# Fitting a minibinder to a primosomal protein N' domain

A strand at a protein's edge offers backbone groups to pair with, but the side chains around it may be charged, polar or oily. How can a binder satisfy them all at once? That is the problem posed by this site on a Gammaproteobacteria protein, the primosomal protein N' 3' DNA-binding domain-containing protein.

Target sequence, possibly a single domain: MSLMSSVNRLSSEKFKCHECEVDLSNDEVQHTWKCPTCKSLVHIYAEDIESKTKIVLLRKPASEIEDGDLVHLPGGLTKKSYRVLGVNKKGDKLGLGLEGYGQYLVSPEEPINCRTGAW

Starting 90-residue minibinder: NIIKEVKIFLNGKEIKILRDLKTGSTFTVKIKGSKIKEIEIHIKETKKGKQYLKLKFYDKNNKLLEKQKIFPGMKAIPEADSIEIIIKAN

Predicted complex (target, then binder):
């Protein structure tokens, strides 16, 4: 069963596995956001021409979010990212404690855009 | 696949350049005039020998503010302050 994601994306995305040193297509990564060969998180070089935004993302499940990660809210890829202060279990969901925002409640399997740099 | 230098800017002004970046090394850069008081820069390598940086940003109380992982062709722009870290590679 495919777990298709409706995760927020900028209009241009290029995918690279730095461990294998290969460029990957959307079709190769869109179900996991990990390299099909080595399973490392793929670096996503994302661009929005209108806002001239050029950021690099790691797209990973909320269950993999750690303190100090910078996360983007849905629809917020051209805006600031939020620093993760902590992650709390809330029943079947996770509460991501985001500095300056509050708690973002999300399913553990939900893919989250994490900013790891710019390009 | 060798990083030749790492440049650090605060508010657009270059404040530090690191060279001789051996895999396994760690550099500590102290910052004046920033919420980010210290940057730890770890020189890492992929299995294929490509160097990259793991960055940890700390405040004046040694609390971790942010962490980032950057490869040549990327730059680090932490959210906590107007710092930019740029990698030059061969």
């Amino acid at each position: 069963m495919s777990l298709m994601s409706s995760v927020n994306r900028l209009s241009s995305e290029k995918f690279k596995c730095h461990e294998c040193e290969v460029d990957l297509s959307n079709d190769e990564v869109q179900h996991t956001w990990k390299c099909p060969t080595c399973k490392s998180l793929v670096h996503i070089y994302a661009e929005d021409i209108e806002s001239k935004t050029k950021i690099v993302l790691l797209r990973k499940p909320a269950s993999e979010i750690e303190d100090g990660d910078l996360v983007h809210l849905p629809g917020g890829l051209t805006k600031k990212s939020y620093r993760v202060l902590g992650v709390n279990k809330k029943g079947d969901k996770l509460g991501l404690g985001l500095e300056g925002y509050g708690q973002y409640l999300v399913s553990p399997e939900e893919p989250i855009n994490c900013r790891t740099g710019a390009w | 696949n060798i990083i030749k230098e790492v440049k650090i800017f605060l508010n657009g002004k270059e404040i530090k350049i690191l060279r001789d970046l051996k895999t396994g090394s760690t550099f500590t850069v102290k910052i004046k005039g920033s919420k980010i008081k210290e940057i730890e820069i770890h020189i890492k390598e992929t299995k294929k020998g490509k160097q990259y940086l793991k960055l940890k940003f700390y405040d004046k109380n040694n609390k971790l503010l942010e962490k980032q992982k950057i490869f040549p062709g990327m730059k680090a722009i932490p959210e906590a302050d107007s710092i930019e870290i740029i990698i030059k590679a061969n």

All structures and binding changes here are computed, coming from a model's assessment of each interface rather than from measurement. Each step mutates the binder and compares the result with the incumbent, the best design so far.

## Step 1

How would you rate Leu65 to Met with Glu79 to Leu: helps, hurts, or neutral? It is predicted to hurt. Met65 keeps leucine's contacts with target Arg83. Leu79, in a loop, gives up glutamate's salt bridge to target Arg115 and hydrogen bonds to Ser81, the likelier cost.

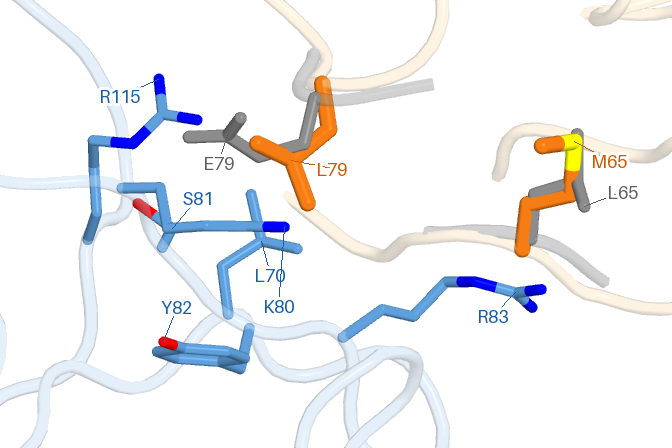
Glu79 to Leu and Leu65 to Met near target Ser81, Arg83 and Arg115, with old side chains gray, new ones orange and target residues blue. In every panel, a dashed line is a polar contact in that particular model; the text goes by what most predictions agree on, which may be fewer bonds.

## Step 2

Are Lys48 to Phe and Met74 to Phe likely to strengthen binding? No, the prediction is far weaker, with no reliable pose. In the incumbent, Lys48 hydrogen-bonds to the target's Cys20 backbone, and Met74 nestles against target His43, Tyr45, Val56 and Thr116. Rigid rings may suit neither spot.

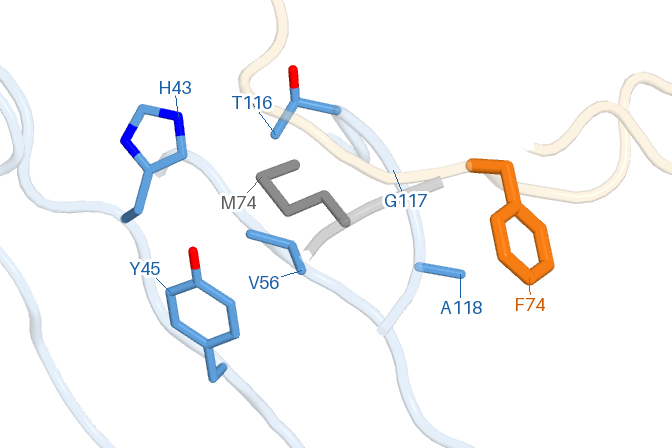
Met74 to Phe, laid onto the incumbent's pose, near target His43, Tyr45 and Val56.

## Step 3

Do Lys48 to Arg and Leu65 to Gln make this binder stickier? No, less sticky in the model. Arg48 keeps the charge but loses the bond to target Cys20 and contact with Glu21. Polar Gln65 keeps its backbone bond to target Arg83 but stops resting against it.

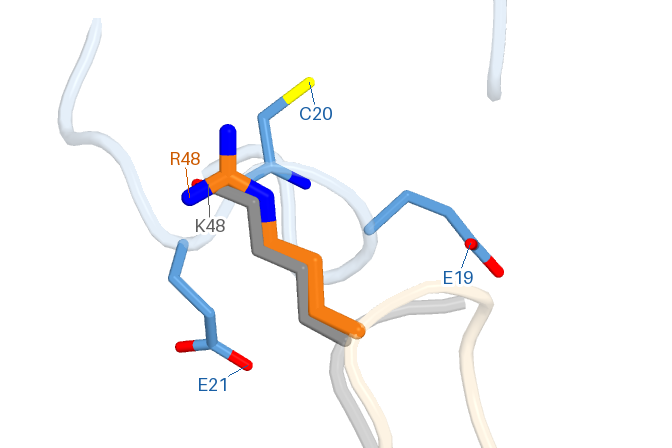
Lys48 to Arg beside target Glu19, Cys20 and Glu21.

## Step 4

Do Lys69 to Tyr, Phe71 to Leu and Gly73 to Tyr help, hurt, or neither? They are predicted to hurt badly, and the binder's placement becomes uncertain. Phe71 normally lies against target His18 and His43. Losing its ring could matter, as could crowding from the new tyrosines.

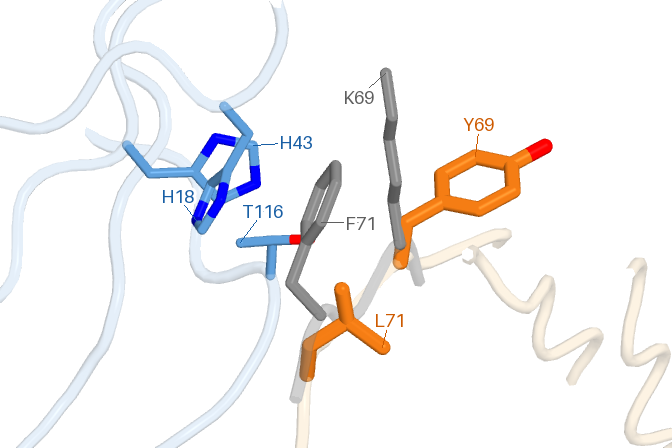
Lys69 to Tyr and Phe71 to Leu, laid onto the incumbent's pose, near target His18, His43 and Thr116.

## Step 5

Are Glu66 to Leu and Phe71 to Lys likely to tighten binding? No, they probably weaken it greatly. No dependable pose emerges. Leucine looks reasonable where the binder's Glu66 touches target Leu70, so suspicion falls on trading a ring for a charge beside the target's histidines.

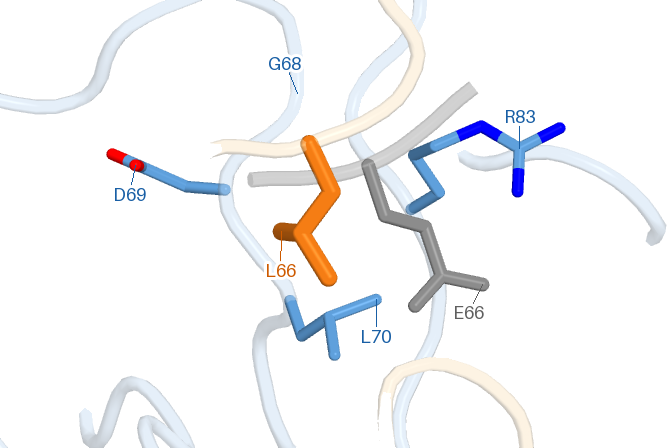
Glu66 to Leu near target Leu70 and Arg83.

## Step 6

Do Leu64 to Ala and Met74 to Phe make the binder stickier? No, much less sticky, the model predicts. Ala64 loses a marginal contact. Phe74 keeps methionine's partners and adds target Gly117 and Trp119, but binder Lys47 and Lys67 lose backbone bonds to target Glu19 and Gly68. The ring may gain local contact at the expense of overall fit.

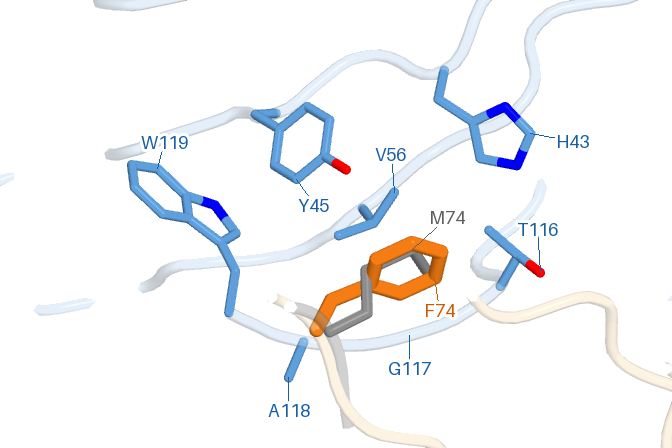
Met74 to Phe among target His43, Tyr45, Val56 and Trp119.

## Step 7

How do Lys67 to Glu and Gln68 to Leu rate? They hurt, by prediction. Strand residue Lys67 forms a salt bridge with target Glu66 and pairs backbones with target Gly68. Glutamate does neither, plausibly repelled by this acidic stretch. Leu68 only grazes target Thr116, where glutamine makes steady contact.

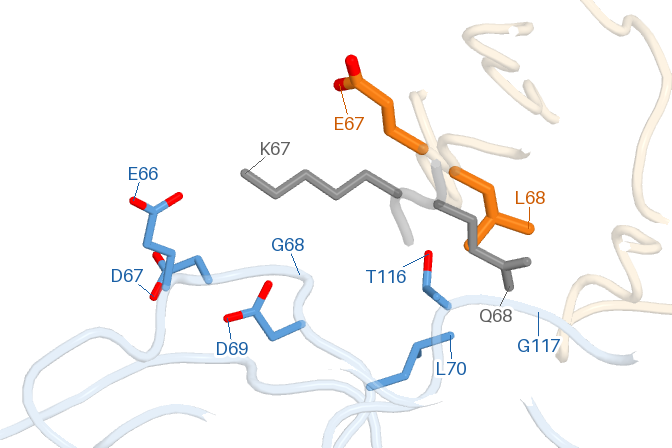
Lys67 to Glu and Gln68 to Leu near target Glu66, Gly68 and Thr116.

## Step 8

Are Asn1 to Gln, Thr28 to Ile and Phe71 to Tyr likely to strengthen binding? No, they probably weaken it. Gln1 and Ile28 make no lasting target contact. Tyr71 still meets target His18 and His43, but the pose shifts and binder residues 46 to 48 lose contacts with target Glu19 and Cys20. The added hydroxyl may be awkward here.

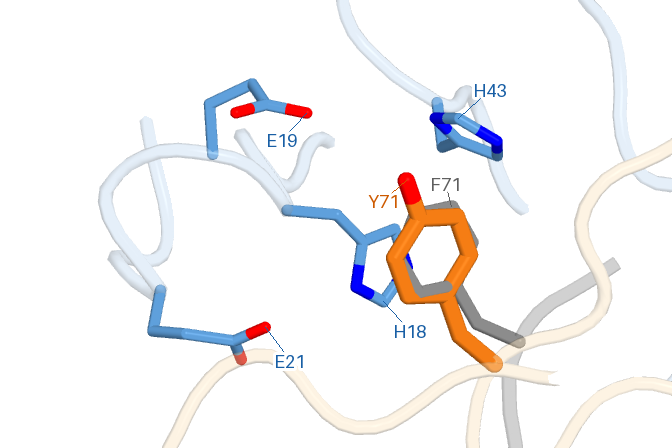
Phe71 to Tyr near target His18 and His43.

## Step 9

Do Ile77 to Thr and Glu79 to Arg make the binder stickier? No, about equally sticky in the model. Thr77 lets go of target Arg115 and Ala118, and Arg79 trades the Arg115 salt bridge for contacts with target Lys80 and Arg83. New salt bridges, binder Lys35 to target Glu99 and binder Glu66 to target Arg83, may compensate.

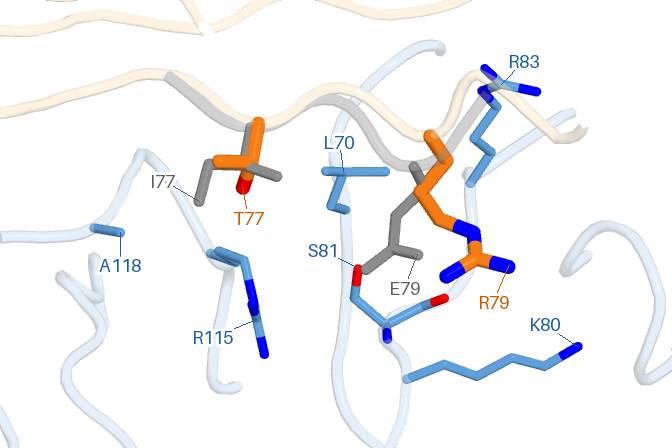
Ile77 to Thr and Glu79 to Arg near target Lys80, Arg83, Arg115 and Ala118.

## Step 10

Do Gln68 to Ser, Lys69 to Met and Ile77 to Lys help, hurt, or neither? They are predicted to help, and become part of the incumbent. Little Ser68 hydrogen-bonds to the target's Thr116 backbone, where glutamine merely touches that residue. Met69 keeps its backbone bond to Thr116, while Lys77 touches target Ala118 but drops the bond to Arg115. Binder Lys67 gains a salt bridge to target Asp69. The strand may sit more snugly, though no single mutation can be credited.

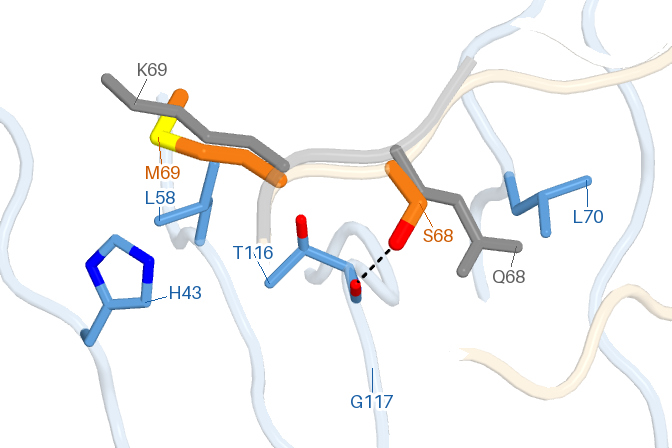
Gln68 to Ser and Lys69 to Met near target His43, Leu70 and Thr116.

## Step 11

Are Lys67 to Arg and Ser68 to Val likely to improve binding? No, it probably weakens sharply, with no trustworthy pose. Valine lacks the hydroxyl that reaches target Thr116, and bulkier arginine may not fit target Glu66 and Asp69 as lysine does.

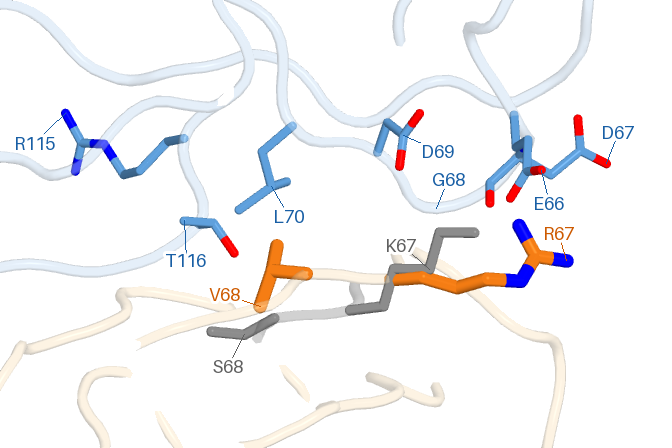
Lys67 to Arg and Ser68 to Val, laid onto the incumbent's pose, near target Glu66, Asp69 and Thr116.

## Step 12

Do Ser68 to Ile and Glu79 to Gln make the binder stickier? No, the model finds it far less sticky. Ile68 loses serine's hydrogen bond and only brushes target Thr116. Uncharged Gln79 still bonds to target Ser81 but forfeits the Arg115 salt bridge.

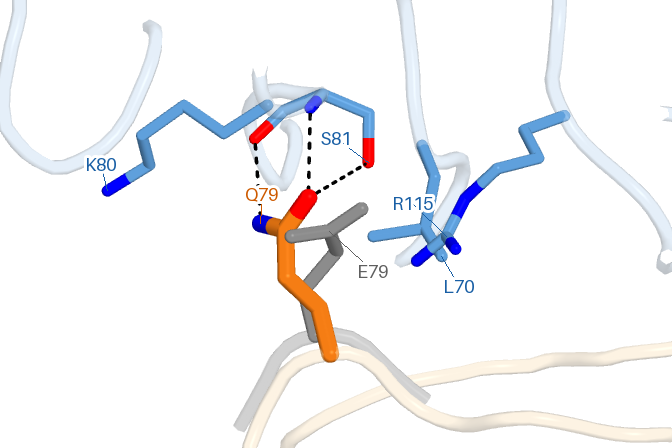
Glu79 to Gln near target Ser81 and Arg115.

## Step 13

How would you rate Glu66 to Ser, Lys75 to His and Glu79 to Lys? The set is predicted to hurt. Ser66 still touches target Leu70, and His75 still pairs backbones with target Ala118, adding contact with Trp119. Lys79 loses the Arg115 salt bridge and brings positive charge to a basic patch of the target, a plausible cost.

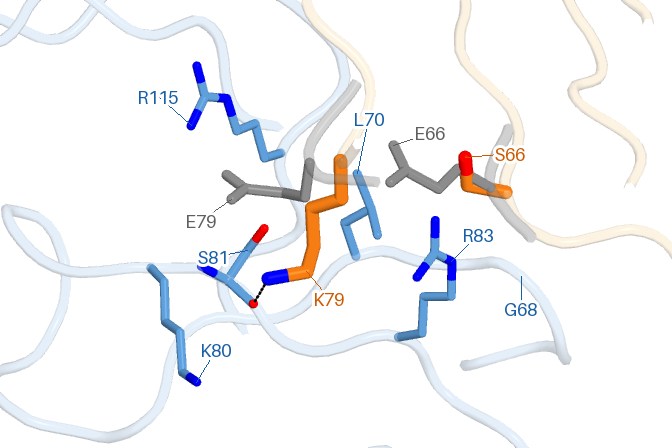
Glu66 to Ser and Glu79 to Lys near target Leu70, Arg83 and Arg115.

## Step 14

Are Glu66 to Trp and Phe71 to Thr likely to strengthen binding? No, they probably weaken it severely, and the model cannot settle on a pose. Tryptophan adds bulk by target Leu70, while threonine is probably too small to cover target His18 and His43.

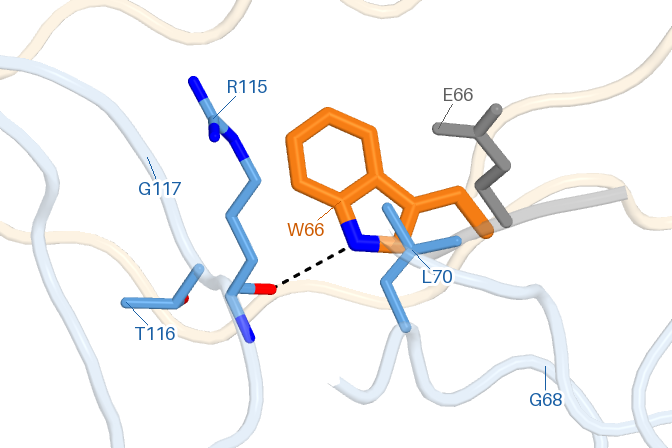
Glu66 to Trp near target Leu70, Arg115 and Thr116.

## Step 15

Do Asn1 to Gln and Met74 to Glu make the binder stickier? Yes, stickier by prediction, and both are carried forward. Residue 1 has no steady target contact either way. Glu74 keeps most of methionine's packing and adds hydrogen bonds to target His18, His43 and Tyr45. This pocket's rings carry polar groups that a carboxylate can engage, which probably explains the gain.

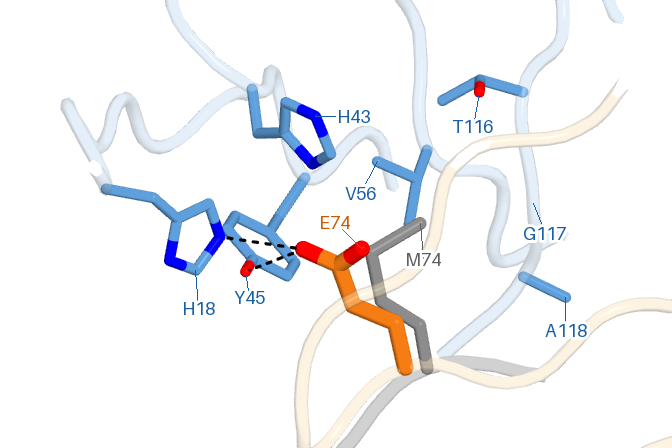
Met74 to Glu among target His18, His43, Tyr45 and Val56.

## Step 16

Do Glu66 to Trp, Glu74 to His and Glu79 to Ser help, hurt, or neither? They are expected to hurt greatly. Trp66 adds contacts with target Arg115 and Thr116. However, His74 loses glutamate's hydrogen bonds, lying instead against target Tyr45 and Trp119, and short Ser79 loses its salt bridge and scarcely reaches target Ser81.

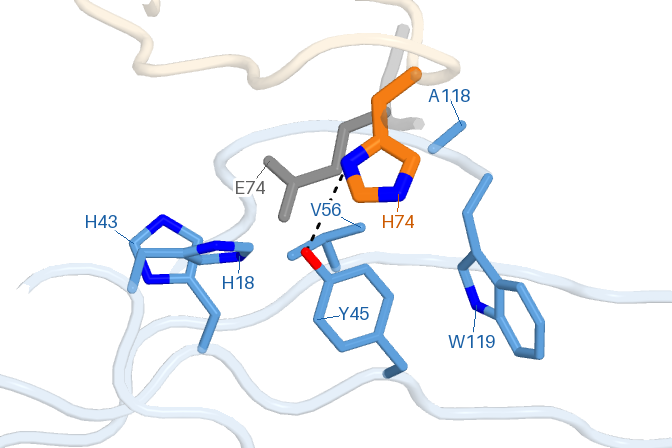
Glu74 to His near target His18, His43, Tyr45 and Trp119.

## Step 17

Are Lys67 to Pro and Gly73 to Asp likely to tighten binding? No, they probably weaken it. Proline has neither charge nor backbone NH, and the salt bridges to target Glu66 and Asp69 vanish along with the pairing to Gly68. Asp73's new salt bridge to target Lys16 and hydrogen bond to Tyr45 apparently cannot compensate.

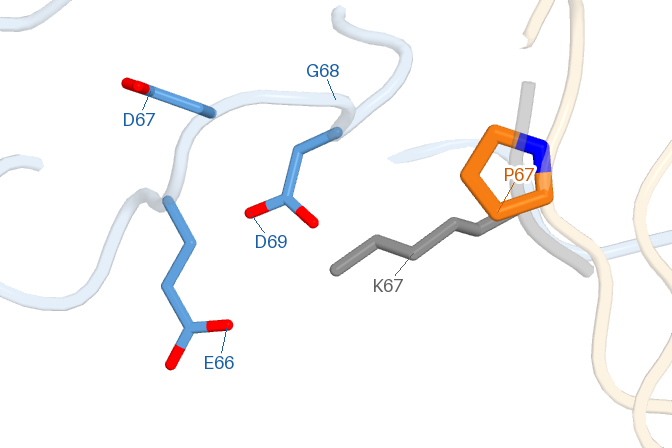
Lys67 to Pro beside target Glu66, Gly68 and Asp69.

## Step 18

Do Lys35 to Ile and Glu45 to Lys make the binder stickier? Yes, the model finds it stickier, and this becomes the incumbent. Neither position touches the target steadily, before or after. Binder Leu65 and Met69 gain backbone bonds to target Arg83 and Thr116, while Glu79 loses its bond to the target's Ser81 backbone. The mutations' own contacts do not explain the gain.

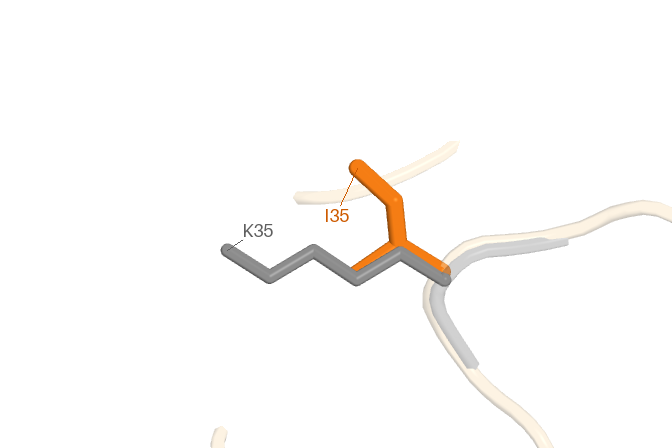
Lys35 to Ile, with no target residue close enough to draw.

## Step 19

How do Ser68 to Gln and Phe71 to Tyr rate? They are predicted to hurt heavily. Gln68 touches target Thr116 without serine's hydrogen bond, and Tyr71 keeps phenylalanine's partners. The lost bond is a candidate cause, though the contacts hardly explain so large a drop.

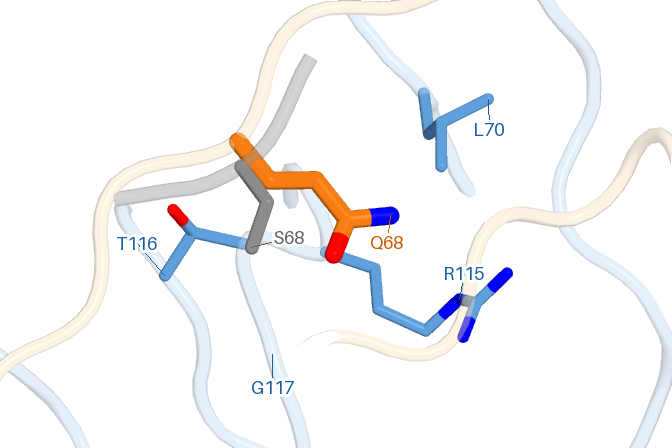
Ser68 to Gln near target Leu70 and Thr116.

## What this target wants

The best design comes from step 18, with a confidently modelled interface and far better predicted binding than the start. It carries Asn1 to Gln, Lys35 to Ile, Glu45 to Lys, Gln68 to Ser, Lys69 to Met, Met74 to Glu and Ile77 to Lys.

Final sequence: QIIKEVKIFLNGKEIKILRDLKTGSTFTVKIKGSIIKEIEIHIKKTKKGKQYLKLKFYDKNNKLLEKSMIFPGEKAKPEADSIEIIIKAN

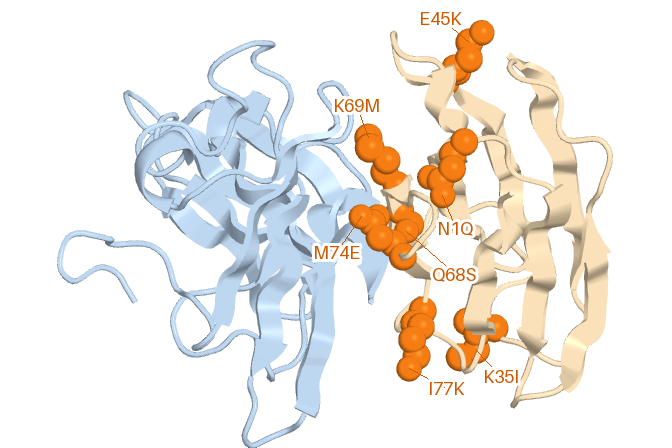
The final complex, with target pale blue, binder pale orange and side chains that differ from the start as orange spheres.

Because mutations arrive together, each preference is an inference. The predictions favor backbone bonds from binder positions 65, 67, 69 and 75 to target Arg83, Gly68, Thr116 and Ala118. Along that interface they favor lysine at 67 for the target's acidic stretch, a small hydroxyl at 68 for the Thr116 backbone, phenylalanine at 71 against the histidines, and glutamate at 74 for His18, His43 and Tyr45.

At the edges, they favor Lys48 by target Cys20 and Glu79 by target Ser81 and Arg115, although arginine at 79 is tolerated in one combination. They disfavor glutamate or proline at 67, larger side chains at 68, any tested replacement of Phe71, and rings at 74.